Biochemist: A histidine sits on a strand of our target, beside an aspartate and close to a helix rich in leucines. The protein is a KH type-2 domain-containing protein from a Candidatus Lokiarchaeota archaeon, possibly just one domain of it, and the binder is a nanobody, numbered sequentially along its chain.

Target: MRRQLRVKKLLIIREEKTLLRLLYNFFPDPYVHDIRVHRNVYSGKIEIIVGFLSFVERGIAIGCRGEYIKAVNKLFEKNVSFGENKGFQVNIKCEVVKL

Starting nanobody: QVQLQESGGGLVQAGGSLRLSCAASGRTDSILRMGWFRKAPGKEREFVAAINWISGYIYYADSVKGRFAFSRDNAKNTVYLQMNSLKPEDTAVYYCVAKLFSIRSNPSDPKYDYWGQGTQVTVSS

Computed backbone of the complex, before any changes:
């Protein structure tokens, strides 16, 4: 069971490598095989896809009944922003990726 | 930006060996994947081998499995391709490739963003 996440204050991401480091903390090596990040230019919503080679590894990453990935998404929604944009929506998904 | 510098190509007889090197410089702290493609005259570019930088997982094309060995030097941001039991069919220009992490605003998300200039490998009978 993954540790319950706690963030005491708002984190502002201004550099791409800061986002990458944060994602490594939530999805530590060796579980992650790909990370793709797309910003929708119309809605401003950010989609993050964390890729795994197998359904077993993906299952571990999302936690029991998906509880871990839900907690990570809620933490991003409440405590993480991209630059000065308030209310910026982020959706993080874990997928099995093609080699 | 990242710059990729290949080396180690050359002429070798069938059954011989070569070791290719590719050094990455620039924004190397954002590398997600590095690998090798090859292009022979009259053929399309062909995937050869790659490493996922995060997990260390290595992928090979079926045509090179068991003959080629991919490795990396974490301290130097360098990858190697040890090519053994070379065949004339392995003759090609070999390209080092890399994918970097970035936030993208358009739908394009290619598997590799950066390509080296290539190094020629020629396997004679």
């Amino acid at each position: 069971m993954r540790r319950q996440l706690r963030v005491k204050k708002l984190l502002i991401i201004r550099e791409e490598k800061t986002l990458l480091r944060l994602l490594y903390n939530f999805f530590p090596d060796p579980y992650v095989h790909d990370i793709r990040v797309h910003r929708n230019v119309y809605s401003g919503k950010i989609e993050i896809i964390v890729g795994f080679l197998s359904f077993v590894e993906r299952g571990i990453a999302i936690g029991c009944r998906g509880e871990y990935i839900k907690a990570v998404n809620k933490l991003f929604e409440k405590n993480v922003s991209f630059g000065e944009n308030k209310g910026f929506q982020v959706n993080i998904k874990c997928e099995v990726v093609k080699l | 930006q990242v710059q990729l510098q290949e080396s180690g190509g050359g002429l070798v007889q069938a059954g011989g060996s070569l070791r290719l090197s590719c050094a990455a410089s620039g924004r190397t702290d954002s590398i997600l994947r590095m690998g090798w493609f090859r292009k022979a005259p009259g053929k399309e570019r062909e995937f050869v081998a790659a490493i996922n930088w995060i997990s260390g997982y290595i992928y090979y094309a079926d045509s090179v499995k068991g003959r080629f060995a991919f490795s990396r030097d974490n301290a130097k941001n360098t990858v190697y391709l040890q090519m053994n039991s070379l065949k004339p069919e392995d003759t090609a220009v070999y390209y080092c490739v890399a994918k970097l992490f970035s936030i993208r605003s358009n739908p394009s998300d290619p598997k590799y963003d950066y390509w080296g200039q290539g190094t020629q490998v020629t396997v004679s009978s």

Structural biologist: That histidine is the target's H33. Every structure and binding effect here is computed, not measured.

Biochemist: Substitutions are always in the nanobody, and we compare each design with the template, the best so far. Is the effect of R27N+D109E on affinity positive, negative or null?

Structural biologist: Essentially null, by prediction. In CDR1, asparagine gives up R27's salt bridge to the target's E16, while in CDR3 the longer glutamate still lies against the target's R36. That salt bridge seems dispensable. The starting sequence remains the template.

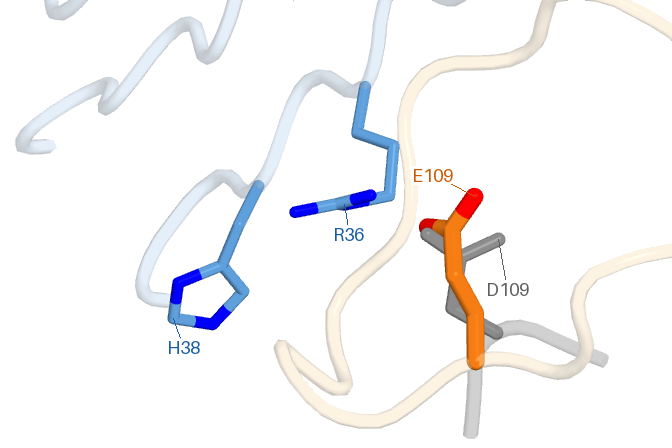
D109E beside the target's R36 and H38, with the old side chain gray, the new one orange and target residues blue. In every panel, a dashed line is a polar contact in that particular model; the text goes by what most predictions agree on, which may be fewer bonds.

Biochemist: Does I54T+Y59I outperform the template?

Structural biologist: No, it is predicted to bind far worse, with no reliable placement on the target. In the template's CDR2, I54 rests on the target's Y24 and V32, and Y59 on its L99. Both replacements are smaller and threonine is more polar, so lost hydrophobic contact is a plausible cause.

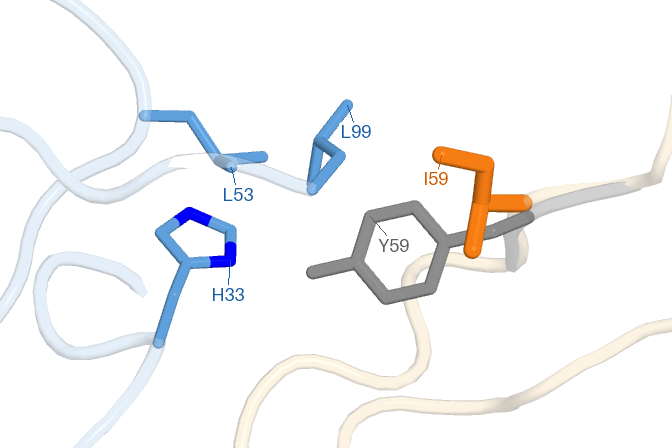
Y59I, laid onto the earlier pose, with the target's H33, L53 and L99.

Biochemist: True or false: D29Y+F101M changes binding very little.

Structural biologist: False; predicted binding collapses, and no pose is trustworthy. The nanobody's D29 only grazes the target, but F101 in CDR3 nestles between helix and strand, against the target's E16, L19, L20, L23, I35 and V37. Flexible methionine may fill that mostly greasy site less well than a flat ring, though the tyrosine could share the blame.

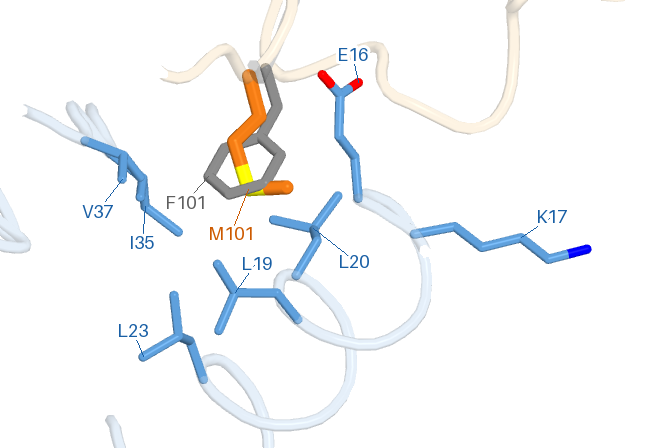
F101M among the target's E16, L19, L20, L23, I35 and V37.

Biochemist: What do you predict for complex formation with S30Q+P107Y?

Structural biologist: It is predicted to be favoured. In CDR1, serine hardly reaches the target, whereas the longer glutamine hydrogen-bonds to its E16. In CDR3, tyrosine lies against the target's H38, which proline only brushed. The nanobody's R33 and N52 also gain hydrogen bonds to the target's backbone, although Y57 loses contacts. Either substitution could be responsible, and both enter the template.

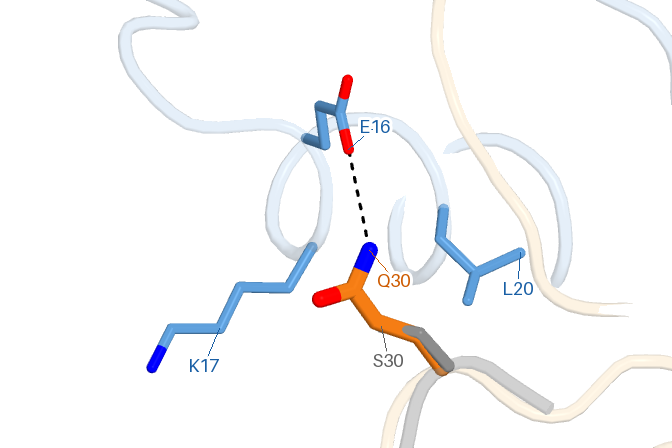
S30Q with the target's E16, K17 and L20.

Biochemist: Which way does I54F+R104Y move affinity?

Structural biologist: Neither way appreciably, in the prediction. Phenylalanine keeps the contact with the target's Y24 and adds V32. In CDR3, R104 pairs its backbone with that of the target's V37 and R39, and tyrosine loses this pairing. The pose shifts, and new CDR1 contacts with the target's helix may compensate. The template stays.

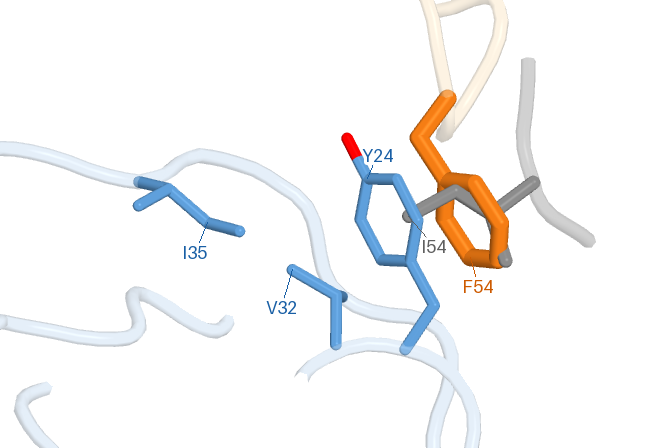
I54F near the target's Y24, V32 and I35.

Biochemist: Is it fair to say R33K+I54F beats the template?

Structural biologist: No, predicted performance is on par, so neither is kept. Lysine preserves the salt bridge to the target's D34 but loses arginine's contacts with its H33, while the nanobody's K99 gains a bridge to D34 too. Phenylalanine again rests on the target's Y24. I infer that positive charge suits position 33, and that 54 accepts either large hydrophobic residue.

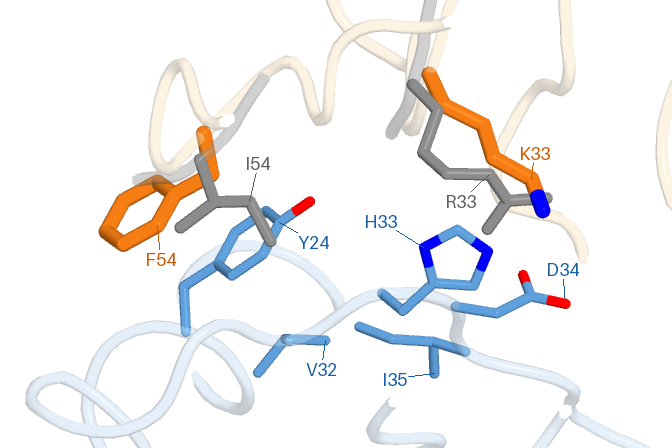
R33K+I54F with the target's Y24, V32, H33, D34 and I35.

Biochemist: True or false: N52D+Y107G makes little difference.

Structural biologist: False; predicted binding improves. In CDR2, N52 bonds to the backbone of the target's V32, whereas aspartate lies against its H33 and hydrogen-bonds to it, a natural pairing for a carboxylate and a histidine. The nanobody's K111 also engages H33. Glycine surrenders the contact with the target's H38, and R27's salt bridge disappears. The gains around H33 may outweigh those losses, though glycine's flexibility could also help. Both substitutions join the template.

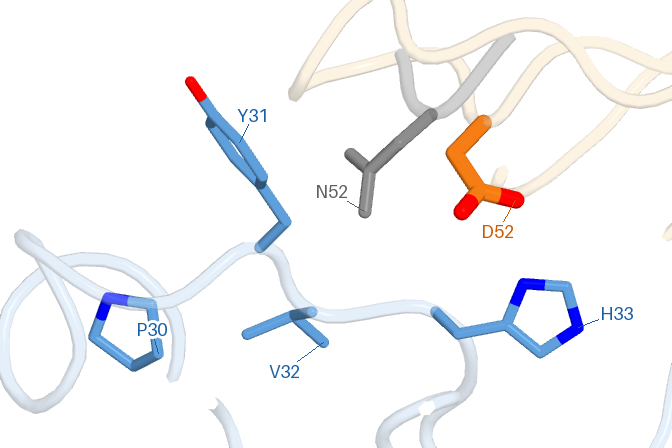
N52D with the target's P30, Y31, V32 and H33.

Biochemist: How should Y57H+S102V affect complex formation?

Structural biologist: It is predicted to be strongly disfavoured. Y57 in CDR2 now leans on the target's Y31, and the smaller histidine loses that aromatic partner, just skimming its P28. Valine makes no lasting contact where serine made little, and the nanobody's K111 lets go of the target's H33. Valine might disturb CDR3 between F101 and I103, but the two effects can't be separated.

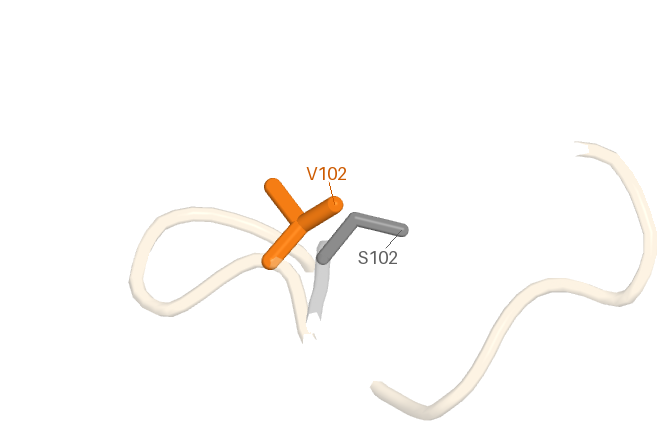
S102V, with the old binder laid onto the new pose and no target residue close enough to draw.

Biochemist: Is S55A+Y57K positive, negative or null for affinity?

Structural biologist: Strongly negative, by prediction. Both CDR2 positions lose the target's Y31. Lysine finds a salt bridge to the target's D29 and a hydrogen bond to its P28 backbone, but the pose shifts, and CDR1 loses contacts with the target's E16, K17 and Y24. A new salt bridge apparently can't repay that displacement.

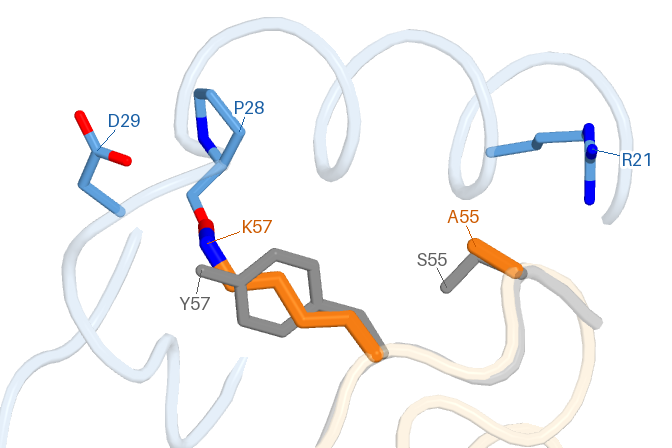
S55A+Y57K, with the old binder laid onto the new pose, near the target's R21, P28 and D29.

Biochemist: Does Q30S+R104S bind better than the template?

Structural biologist: No, it is expected to fall far short. Returning to serine at 30 removes the hydrogen bond to the target's E16, and serine at 104 loses the backbone pairing with its V37 and R39. Serine has the same backbone groups as arginine, so the side chain presumably influences how the loop sits.

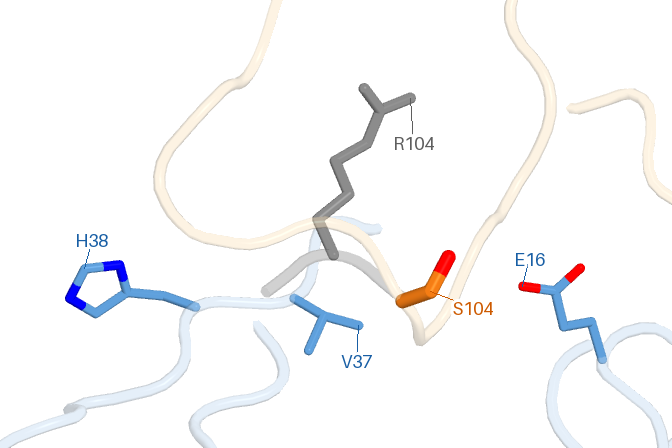
R104S with the target's E16, V37 and H38.

Biochemist: True or false: R33W+S105A leaves binding much as it is.

Structural biologist: False; predicted binding deteriorates sharply, with no dependable pose. S105 in CDR3 is peripheral, but R33 in CDR1 bridges to the target's D34 and bonds to its H33 backbone. Tryptophan is bulky and lacks the charge that lysine preserved, making it the likelier culprit.

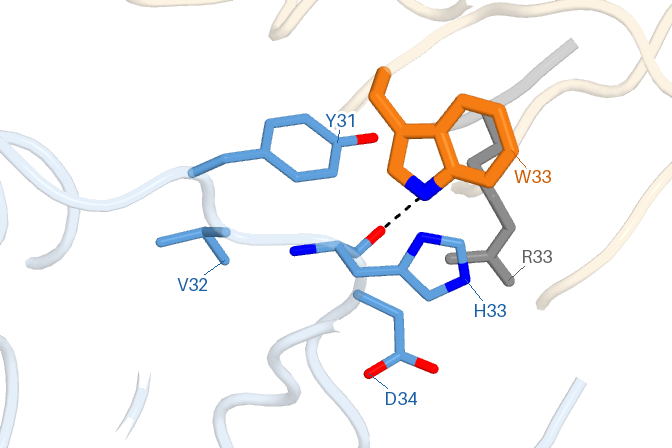
R33W with the target's Y31, V32, H33 and D34.

Biochemist: What is the forecast for the complex with Y57N+I103L?

Structural biologist: It is predicted to be heavily disfavoured, and the nanobody docks differently. Asparagine loses the target's Y31. I103 in CDR3 fits against the target's E16, L19 and V37, with a backbone hydrogen bond to E16, and leucine keeps none of this. Isoleucine's branching close to the backbone may matter, but every design replacing Y57 has also fared badly.

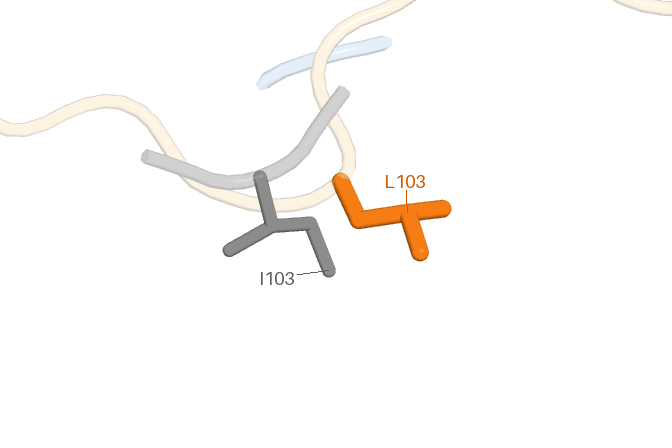
I103L, with the old binder laid onto the new pose and no target residue near enough to show.

Biochemist: What does F101M+N106W do to affinity?

Structural biologist: The predicted effect is very negative, and the complex has no convincing arrangement. The nanobody's N106 only skirts the target's H38, so there is little contact to lose, though tryptophan could crowd the loop. Methionine at 101 has now fared poorly with two different partners, which points to the missing ring.

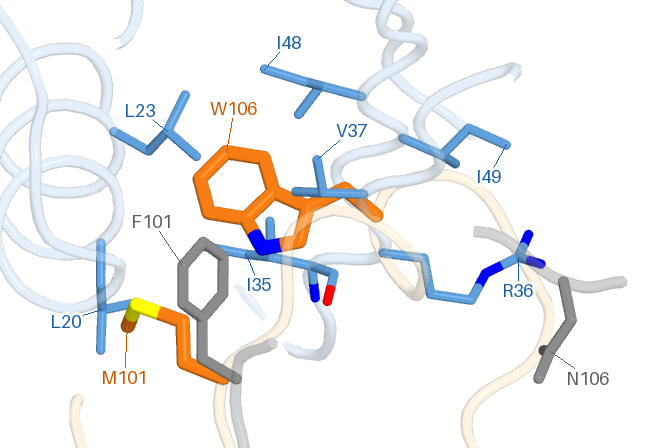
F101M+N106W, laid onto the earlier pose, with the target's L20, L23, I35, R36 and V37.

Biochemist: Would D29S+I103E outdo the template?

Structural biologist: No, it is predicted to do far worse, without a credible pose. In the template, the nanobody's D29 forms a salt bridge with the target's K17, which serine cannot. Glutamate at 103 would bring a negative charge against the target's hydrophobic L19 and V37 and beside its acidic E16, probably a poor match on both counts.

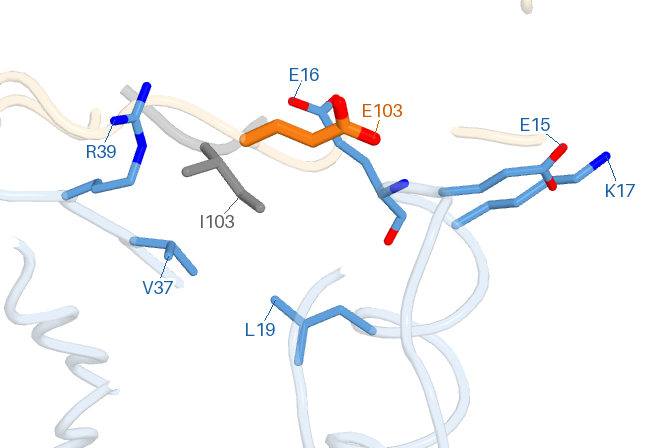
I103E, laid onto the earlier pose, with the target's E16, K17, L19, V37 and R39.

Biochemist: True or false: L32V+F101P has little effect on binding.

Structural biologist: False; modelled binding drops steeply, and the placement is unreliable. L32 in CDR1 touches the target's Y24 and I35, and valine has less reach. Proline removes the aromatic ring at 101 and constrains the backbone. Both probably leave the target's hydrophobic patch poorly covered.

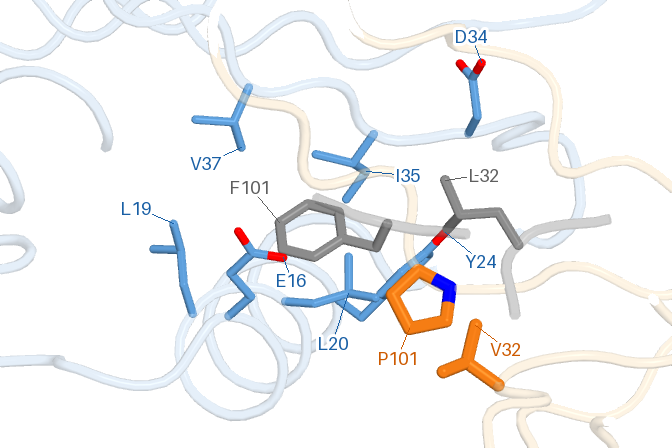
L32V+F101P with the target's L19, L20, Y24, I35 and V37.

Biochemist: How does complex formation fare with R104S+D109S?

Structural biologist: It is predicted to be disfavoured. Serine at 104 again loses the backbone pairing, and serine at 109 leaves the target's R36 and H38, a basic neighbourhood suited to aspartate. The nanobody's G107 gains a backbone hydrogen bond to H38, apparently too little compensation. The drop is milder than with Q30S+R104S, hinting that Q30 contributes, although neither substitution appears alone.

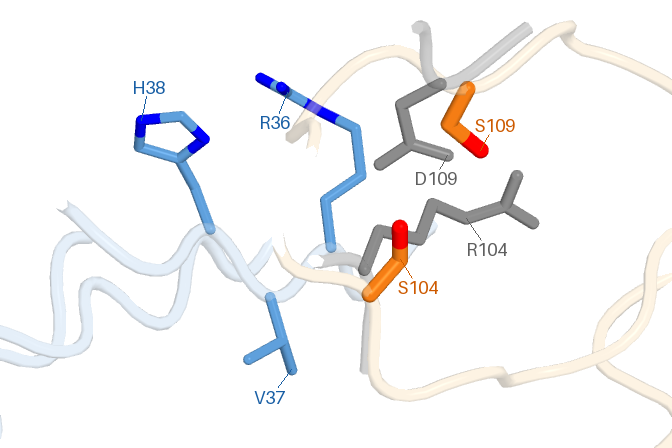
R104S+D109S with the target's R36, V37 and H38.

Biochemist: Which design is best overall?

Structural biologist: The one carrying S30Q+N52D+P107G, reached through tyrosine at 107. It is predicted to bind far better than the starting nanobody, with a confidently modelled interface.

Final nanobody: QVQLQESGGGLVQAGGSLRLSCAASGRTDQILRMGWFRKAPGKEREFVAAIDWISGYIYYADSVKGRFAFSRDNAKNTVYLQMNSLKPEDTAVYYCVAKLFSIRSNGSDPKYDYWGQGTQVTVSS

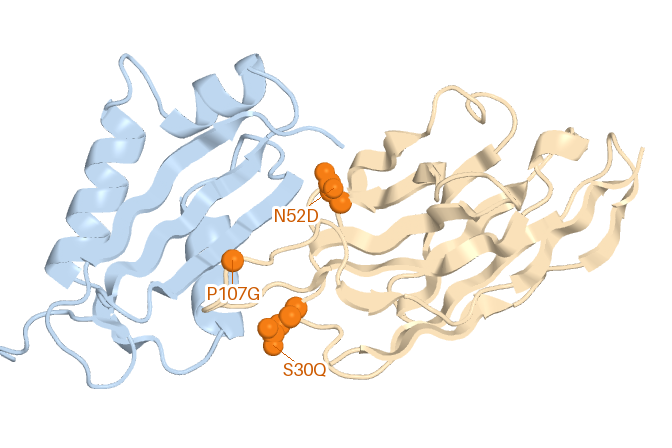
The whole final complex, with the target pale blue, the nanobody pale orange and side chains that differ from the start as orange spheres.

Biochemist: So what does this target want from a binder?

Structural biologist: The predictions favour a hydrophobic core, with the nanobody's F101 and I103 covering the target's L19, L20, L23, I35 and V37, and L32 and a large hydrophobic residue at 54 against its Y24. They favour tyrosines at 57 and 59, meeting the target's Y31 and L99, and arginine at 104, whose backbone pairs with the target's strand.

Around that core, they favour matched polar partners: arginine or lysine at 33 for the target's D34, D52 and K111 for its H33, Q30 for its E16, D29 for its K17, and an acidic residue at 109 near its R36. Position 107 needs no large side chain.

They argue against losing the ring at 101, putting charge at 103, replacing Y57, placing tryptophan at 33 or shrinking 104 to serine. Since the substitutions come in pairs, each single-position preference remains an inference.